# Tuning a helical minibinder against an archaeal HicA toxin

The starting design is an 89-residue minibinder that lays two helices against its target, an archaeal HicA family toxin from a type II toxin-antitoxin system.

Target sequence: MMSNTVKLRPLPRRKVIRVLEKNGFKQVRSGKHITFKKIDTTGKVLTTWVPHHKEVTIFVIGYIAKQTGKTRDEFYRV

Starting design: NEEEEEEEEEEELSDEELAERAKDEMMDMLLERYAERAEERYYRILRRRPGRSSEARDRILDRLQDIFMRQVNQFQQRYEQVVEELQQN

Backbone model:
């Protein structure tokens, strides 16, 4: 299937948060953006930020994916 | 009563809390501005040659994502160095 094409389409912030929580990240702060953290198996703290905006752009999703060891596709599949 | 609360709360913030706040604000600004520019460039590239395959579009997206990530990481590293120096003094 060749349709893993990712167009620059925002996702609802709730969806991005749901993916992070499903993957063991926990919200540790909420203010102008929401901070999520997870401790990996080596004891390193993985941190990412989710913007306050109701929608999160594809490049920010890509940033979050790289910070968390996920692919952009996982956020779009919900 | 109302005036006192604003000023005194600000004075009670520790250096670590102030640094975390500034980092959060900077991350919001970087993510928004760089993501908007990456998005504009992505669509501009696609418009110049419509009909690219999905794989070709993915390659362009990945390259722009890499540039965006480098910009954010470099700025964040510099910012954290400055904040750490201020916290030691």
């Amino acid at each position: 299937m060749m349709s893993n094409t990712v167009k620059l389409r925002p996702l609802p912030r709730r969806k991005v948060i749901r993916v992070l929580e499903k993957n063991g990240f926990k919200q540790v702060r909420s203010g102008k953006h929401i901070t999520f953290k997870k401790i990996d198996t080596t004891g390193k703290v993985l941190t990412t930020w989710v913007p306050h905006h109701k929608e999160v752009t594809i490049f920010v999703i890509g940033y979050i994916a790289k910070q968390t060891g996920k692919t952009r596709d996982e956020f779009y599949r919900v | 009563n109302e005036e006192e609360e604003e000023e005194e709360e600000e004075e009670e913030l520790s250096d670590e809390e102030l640094a975390e706040r500034a980092k959060d604000e900077m991350m919001d600004m970087l993510l928004e501005r760089y993501a908007e520019r990456a998005e504009e460039r992505y669509y501009r590239i696609l418009r110049r040659r419509p009909g690219r395959s999905s794989e070709a579009r993915d390659r362009i997206l990945d390259r722009l994502q890499d540039i965006f990530m480098r910009q954010v990481n470099q700025f964040q590293q510099r910012y954290e160095q400055v904040v750490e120096e201020l916290q030691q003094n």

The binder's first helix runs past the target's Trp49, Lys32, His33 and His53. Both helices meet the target helix bearing Phe59 and Tyr63, and the second also reaches the target's Arg72.

All structures and outcomes here are computed, so each effect on binding is a plausible estimate and not a measurement. Every mutant is built on the current lead, the best design up to that point.

## E32D

Which binds more strongly, E32D or the starting design?

Prediction: The mutant appears stronger and becomes the current lead.

In the first helix, Glu32 hydrogen-bonds to the target's His53 and rests against it. The shorter Asp keeps the charge but only grazes the target's His33 and His53. These contacts do not explain the gain.

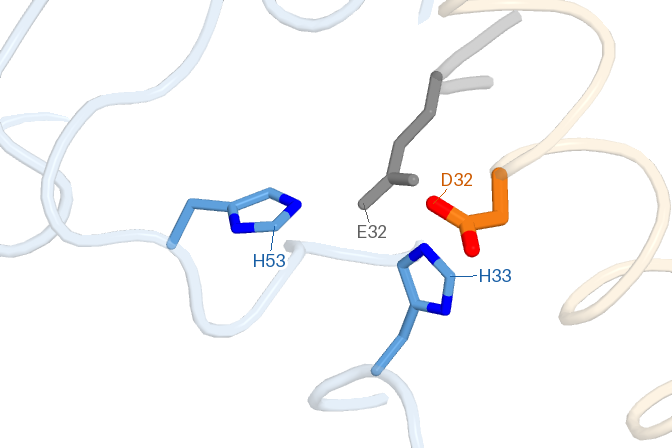
E32D beside the target's His33 and His53, with the old side chain gray, the new one orange and target residues blue. Each close-up shows one of several predicted models, with close polar atoms joined by dashes; a bond that most other predictions lack is treated as absent in the text.

## Q65E

What verdict would you give Q65E?

Prediction: Strongly unfavourable; binding drops sharply.

Gln65, in the second helix, lies against the target's Phe59 and Gly62 and hydrogen-bonds to its Arg72. With Glu, no reliable complex emerges. An acid might seem a good partner for arginine, but this snug site probably prefers a neutral amide.

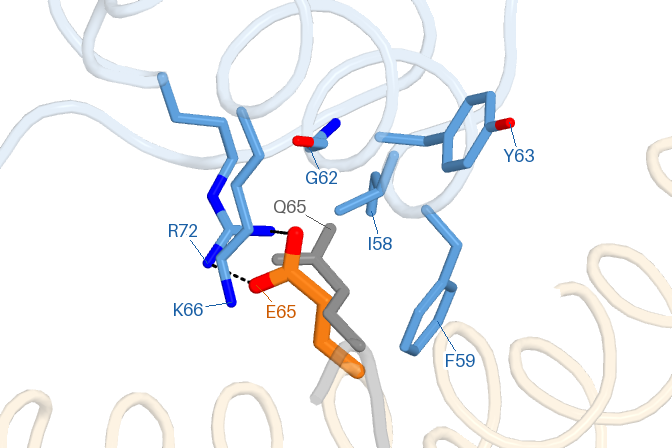
Q65E among the target's Phe59, Gly62 and Arg72.

## M27I/L31M/E39K

Where does M27I/L31M/E39K stand relative to the current lead?

Prediction: Far behind it.

Along the first helix, Met27 touches the target's Trp49, Leu31 its Trp49 and Tyr63, and Glu39 its Thr57. The mutant cannot be placed with confidence. Reshaping the hydrophobic pair or reversing the charge could each be responsible.

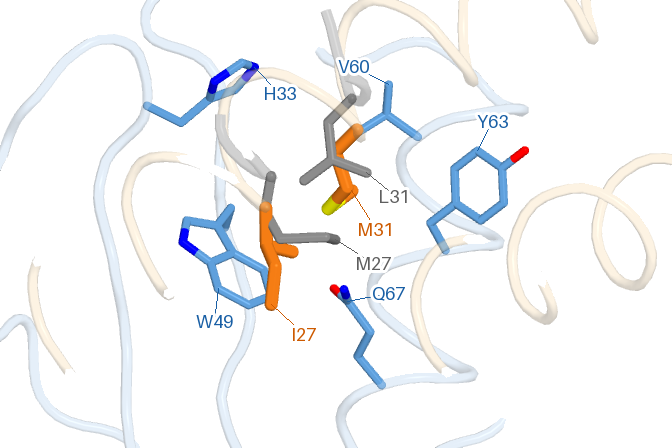
M27I and L31M near the target's Trp49 and Tyr63.

## E20K

Is E20K affinity-enhancing, affinity-reducing or affinity-neutral?

Prediction: Affinity-reducing.

Glu20, in the first helix, forms a salt bridge with the target's Lys37. Lys would put like charges together, which may be why the mutant finds no dependable binding position.

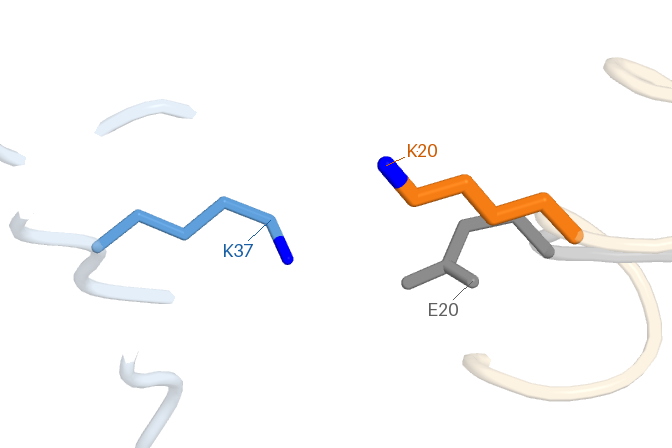
E20K, overlaid on the earlier pose, beside the target's Lys37.

## Y42M

Could you say whether Y42M is a favourable change?

Prediction: Neutral, so the current lead keeps Tyr42.

In the lead, this first-helix tyrosine has no consistent partner. Met reaches the target's Phe59, while the binder's Arg21 and Asp32 pick up the target's Arg29 and Lys32, respectively. Extra contacts evidently need not improve a design.

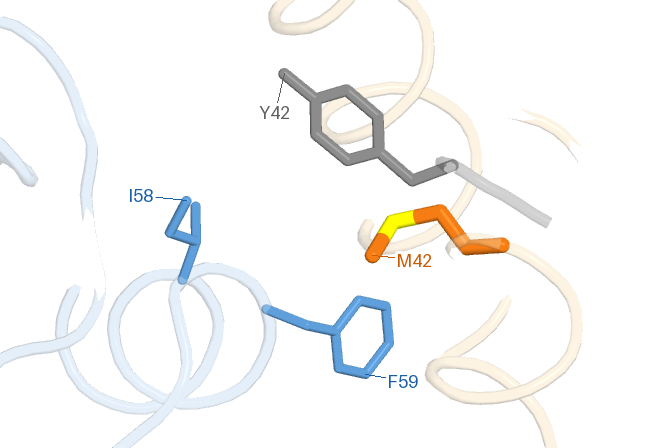
Y42M near the target's Ile58 and Phe59.

## D24H/E39L/M69I

Would D24H/E39L/M69I bind less well than the current lead?

Prediction: Yes, less well.

Asp24 forms a salt bridge with the target's Arg29 and touches its Trp49. Glu39 meets the target's Thr57, and Met69, in the second helix, its Tyr63. The mutant's placement is uncertain. Removing acids that face a basic target may hurt, though the branched Ile could too.

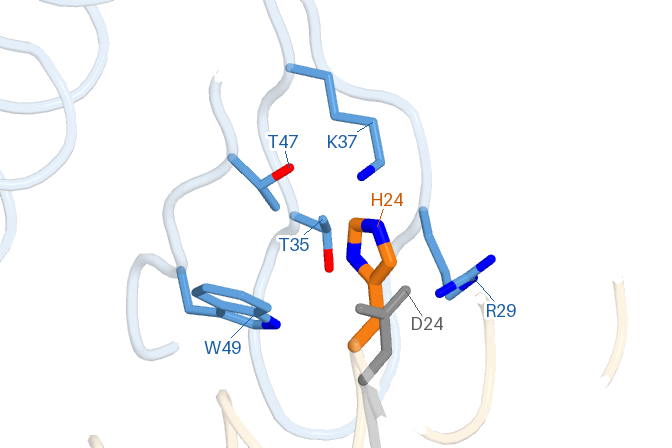
D24H, overlaid on the earlier pose, near the target's Arg29, Lys37 and Trp49.

## M29Y/S54G

How does M29Y/S54G rank against the current lead?

Prediction: The lead binds more strongly.

Neither position, 29 in the first helix or 54 in the second, engages the target consistently before or after. Elsewhere, Asp32 gains a hydrogen bond to the target's His53 and Glu39 reaches its Ile58, but Glu20 loses the salt bridge to its Lys37. Any effect is presumably indirect.

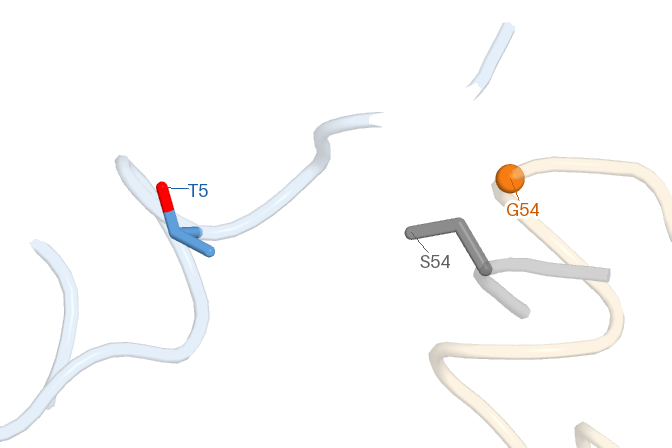
S54G near the target's Thr5.

## L64P

What is your verdict on L64P?

Prediction: Very unfavourable; binding falls steeply.

Leu64 sits against the target's Phe59. Proline removes that hydrophobic reach and cannot donate a helical backbone hydrogen bond. It likely distorts the second helix, and no credible complex results.

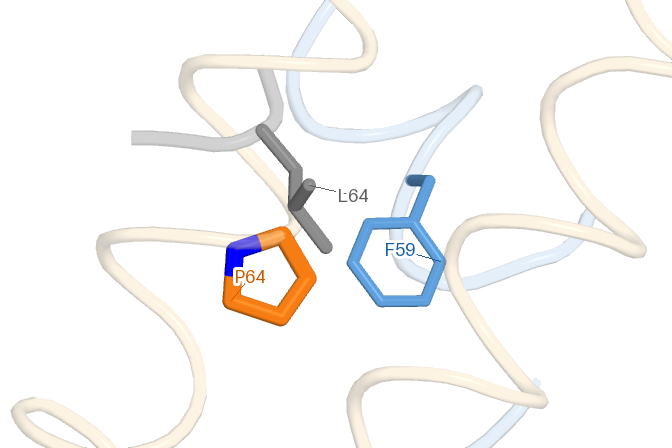
L64P beside the target's Phe59.

## E6D/A38Y/S54G

Where would you place E6D/A38Y/S54G relative to the current lead?

Prediction: Ahead of it, and all three mutations carry forward.

Position 6, in a loop, and position 54 still have no lasting target partner. In the first helix, Tyr38 meets the target's Phe59 as Ala did, but offers a broader surface. Asp32 also gains a salt bridge to the target's Lys32. The aromatic contact is a plausible cause, though it is not tested alone.

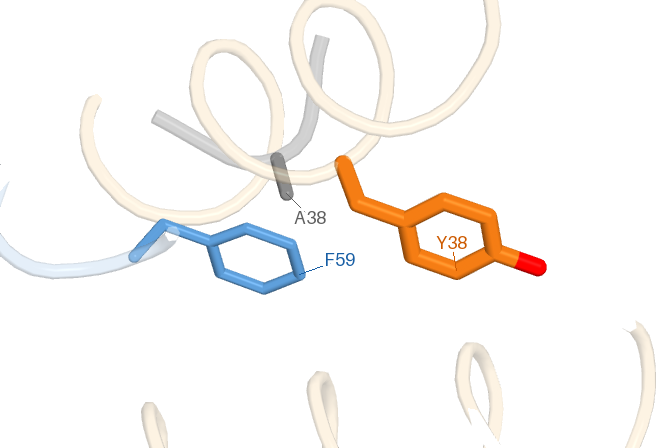
A38Y beside the target's Phe59.

## L31Y/D58E

How would you categorise the effect of L31Y/D58E on affinity?

Prediction: Strongly affinity-reducing.

Tyr31 keeps leucine's contacts with the target's Trp49 and Tyr63 and adds its His33. In the second helix, Glu58 forms a salt bridge with the target's Arg72, which Asp only brushes. However, Asp24 loses the target's Trp49, and Asp28 loses a backbone hydrogen bond with its His33. The bulky ring may crowd these neighbours.

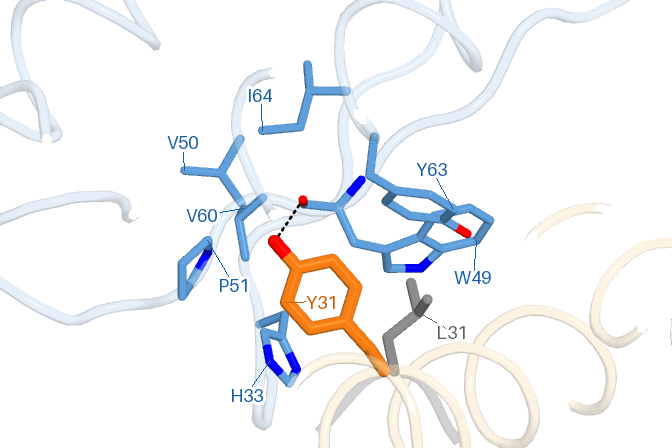
L31Y among the target's His33, Trp49 and Tyr63.

## D28S/Y43V

Is D28S/Y43V a change for the better?

Prediction: No, it is unfavourable.

In the first helix, Asp28 hydrogen-bonds to the backbone of the target's Lys32 and His33. Ser retains other contacts with His33 and Trp49 but lets go of Lys32. Val43 gives up tyrosine's faint contact with the target's Ile58. The binder repositions, gaining second-helix contacts while Asp24 loses the target's Arg29 and Lys37. A looser hold on this basic patch may be the cost.

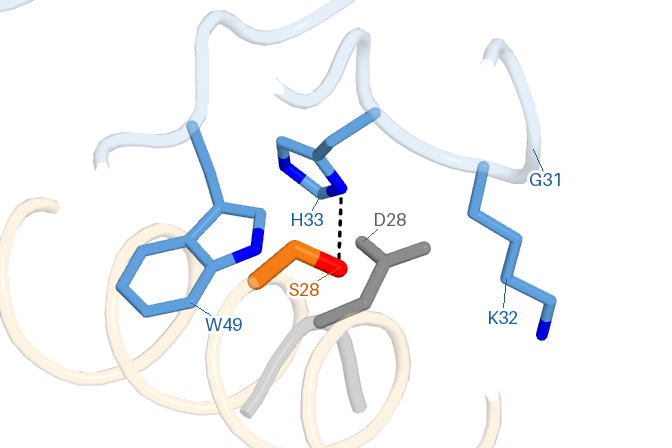
D28S near the target's Lys32, His33 and Trp49.

## Q76V

Would Q76V bind less well than the current lead?

Prediction: No, it would bind better, and it becomes the lead.

Gln76, in the second helix, just skims the target's Trp49, and Val makes no regular contact. Asp28 even loses a backbone hydrogen bond with the target's His33. The contacts leave this improvement unexplained.

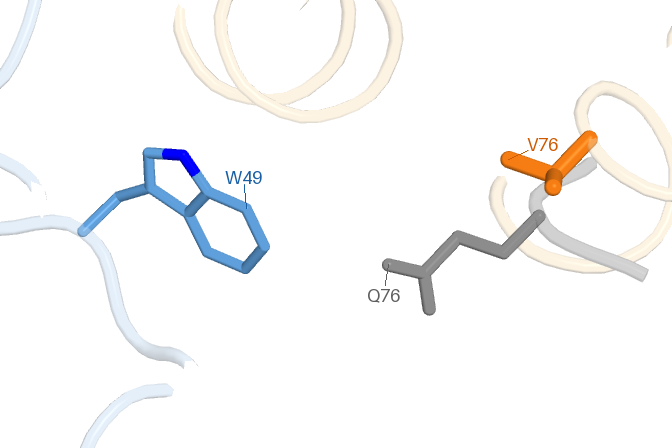
Q76V near the target's Trp49.

## L31F/F68H

Which is the stronger binder, L31F/F68H or the current lead?

Prediction: The lead, by a wide margin.

Phe31 keeps the target's Trp49 but loses its Tyr63. In the second helix, His68 hydrogen-bonds to that Tyr63 but abandons the target's Phe59. Asp32 gains a bond to the target's His33, while Asp28 loses its hold on the target's Lys32 and Glu39 its bond to Thr57. New polar contacts probably cannot repay the lost hydrophobic fit.

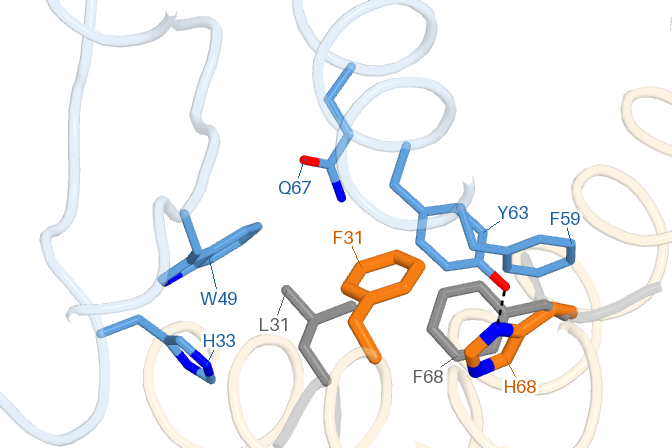
L31F and F68H among the target's Trp49, Phe59 and Tyr63.

## Q65G/D66E

What verdict does Q65G/D66E earn?

Prediction: Highly unfavourable; binding goes well down.

Gln65 now hydrogen-bonds to the backbone of the target's Phe59 and Tyr63, and Asp66 forms a salt bridge with its Lys66. The mutant has no trustworthy docked position. Glu preserves the charge, whereas Gly removes the side chain and loosens the helix, making it the likelier culprit.

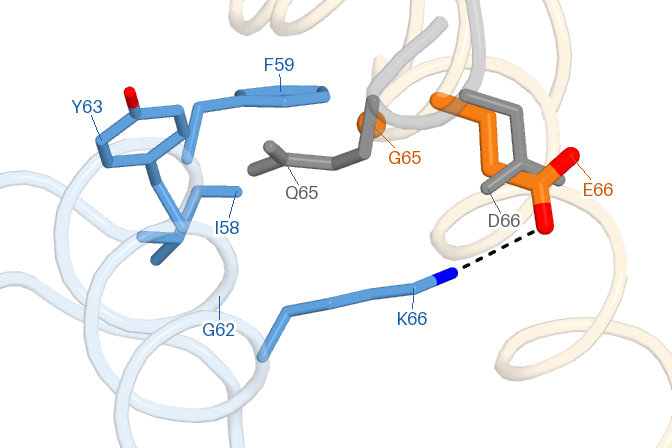
Q65G and D66E near the target's Phe59, Tyr63 and Lys66.

## Y43F

Where does Y43F stand against the current lead?

Prediction: A long way behind.

Without the hydroxyl, the ring sits more firmly against the target's Ile58, but the binder moves. Met27 gains the target's Tyr63 and Gln65 its Arg72, while Asp24 loses its salt bridge to Lys37 and Asp28 its bonds to the backbone of Lys32 and His33. Tyr43 may help set the binder's overall position.

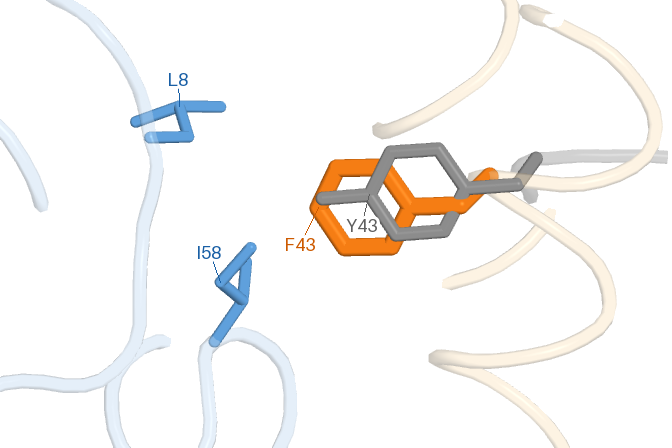
Y43F near the target's Leu8 and Ile58, with the old binder overlaid on the new pose.

## D32S/Y43K/D62Y

Does D32S/Y43K/D62Y enhance affinity, reduce it or leave it unchanged?

Prediction: It reduces affinity.

Ser32 trades the target's Lys32 and His33 for its His53, and Lys43 leaves its Ile58. In the second helix, Tyr62 swaps a salt bridge with the target's Arg72 for contact with its Met2. The binder resettles, and Asp24 gains the target's Thr35 but loses its Lys37 and Trp49. Added positive charge may suit this basic target poorly, but no mutation is isolated.

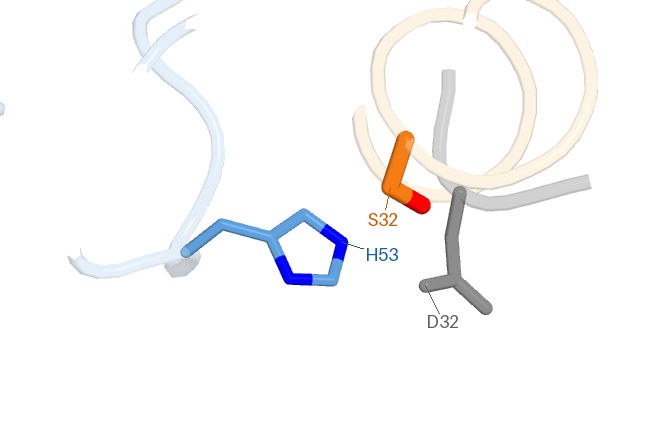
D32S beside the target's His53, with the old binder overlaid on the new pose.

## A35G/L61Y

Would you call A35G/L61Y favourable for binding?

Prediction: Yes, favourable, and both mutations join the lead.

In the second helix, Tyr61 keeps leucine's contacts with the target's Ile58, Phe59 and Arg72, adds Leu8, and hydrogen-bonds to the Ile58 backbone. Position 35, in the first helix, exchanges light contact with the target's Phe59 and Tyr63 for Thr57 and Val60.

As the binder shifts, Asp24 trades its salt bridges for hydrogen bonds to the target's Thr35 and Trp49, and Arg21 escapes the like charge of its Arg29. Tyr may anchor the new arrangement while Gly makes room, but their shares cannot be separated.

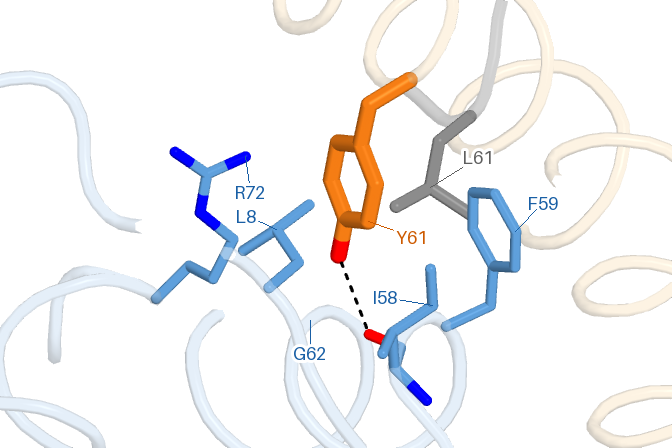
L61Y among the target's Leu8, Ile58, Phe59 and Arg72.

## L31N/E39I/E55V

Would L31N/E39I/E55V bind less well than the current lead?

Prediction: Yes, much less well.

Leu31 now nestles among the target's Trp49, Pro51, Val60 and Tyr63. Glu39 touches its Pro10, Thr57 and Ile58 and hydrogen-bonds to the Ile58 backbone, while Glu55, in the second helix, grazes its Thr5. No convincing complex forms. Asn is probably too polar for its pocket, and Ile cannot supply glutamate's hydrogen bond.

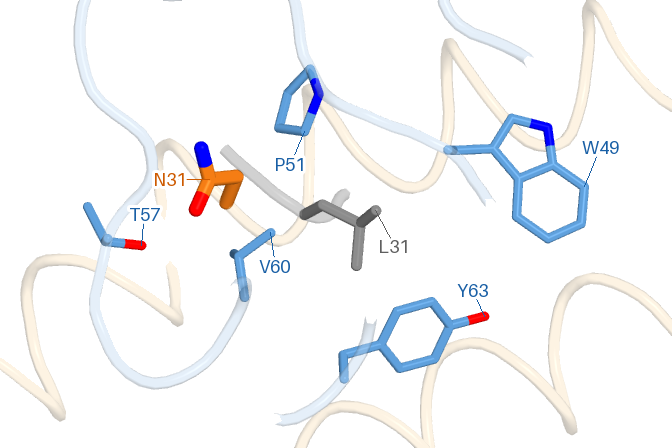
L31N, overlaid on the earlier pose, among the target's Trp49, Pro51, Val60 and Tyr63.

## E36T/E39Y/E55D

How do E36T/E39Y/E55D and the current lead rank?

Prediction: The lead binds far more strongly.

Glu36, in the first helix, only brushes the target's His53 and Thr57, and Glu55 is similarly peripheral. The mutant's position cannot be pinned down. Replacing the well-connected Glu39 with a bulky ring is the likeliest cause, though unproven.

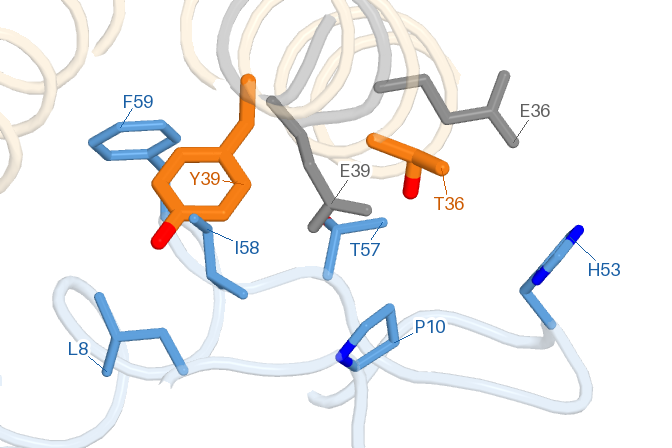
E36T and E39Y, overlaid on the earlier pose, near the target's His53, Thr57 and Ile58.

## The resulting design

The best design carries E6D/E32D/A35G/A38Y/S54G/L61Y/Q76V. It is predicted to bind far better than the start, with a confidently modelled interface.

Final sequence: NEEEEDEEEEEELSDEELAERAKDEMMDMLLDRYGERYEERYYRILRRRPGRSGEARDRIYDRLQDIFMRQVNQFVQRYEQVVEELQQN

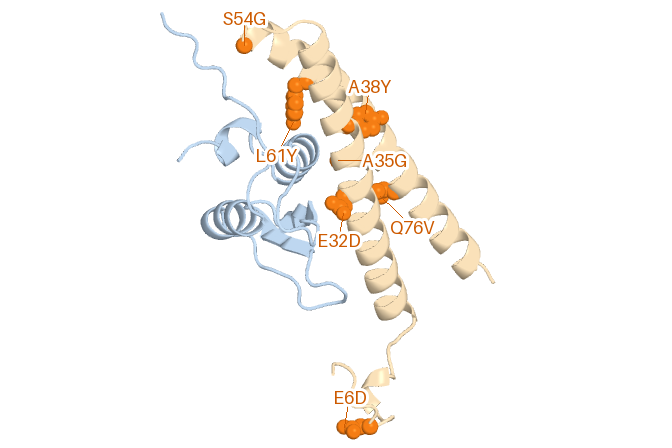
The final complex, with the target pale blue, the binder pale orange and side chains that differ from the start as orange spheres.

## What this target wants

The predictions favor hydrophobic cover over the target's Phe59, Tyr63 and Trp49. The binder's Tyr38, Tyr42, Tyr61, Leu64 and Phe68 surround Phe59, while Met27 and Leu31 span Trp49 and Tyr63, with Met69 and Val72 also covering Tyr63. Leucine seems the best fit at 31, although every alternative comes with other mutations. Position 42 tolerates Met.

Around this core, the predictions favor well-placed polar groups: the neutral amide of Gln65 at the target's Phe59 backbone, and Glu39 and Tyr61 at its Ile58 backbone. Acidic side chains suit the edges, with Asp24 at the target's Thr35 and Trp49, Asp28 at its Lys32 and Asp58 at its Arg72. Asp is preferred to Glu at binder position 32.

The predictions argue against Lys at binder position 20, proline within the second helix, and replacing Gln65 or Tyr43. Every mutant that replaces Glu39 also fares worse, though never with that change alone. An added contact is no guarantee of improvement, especially when it comes with losses around Asp24 and Asp28.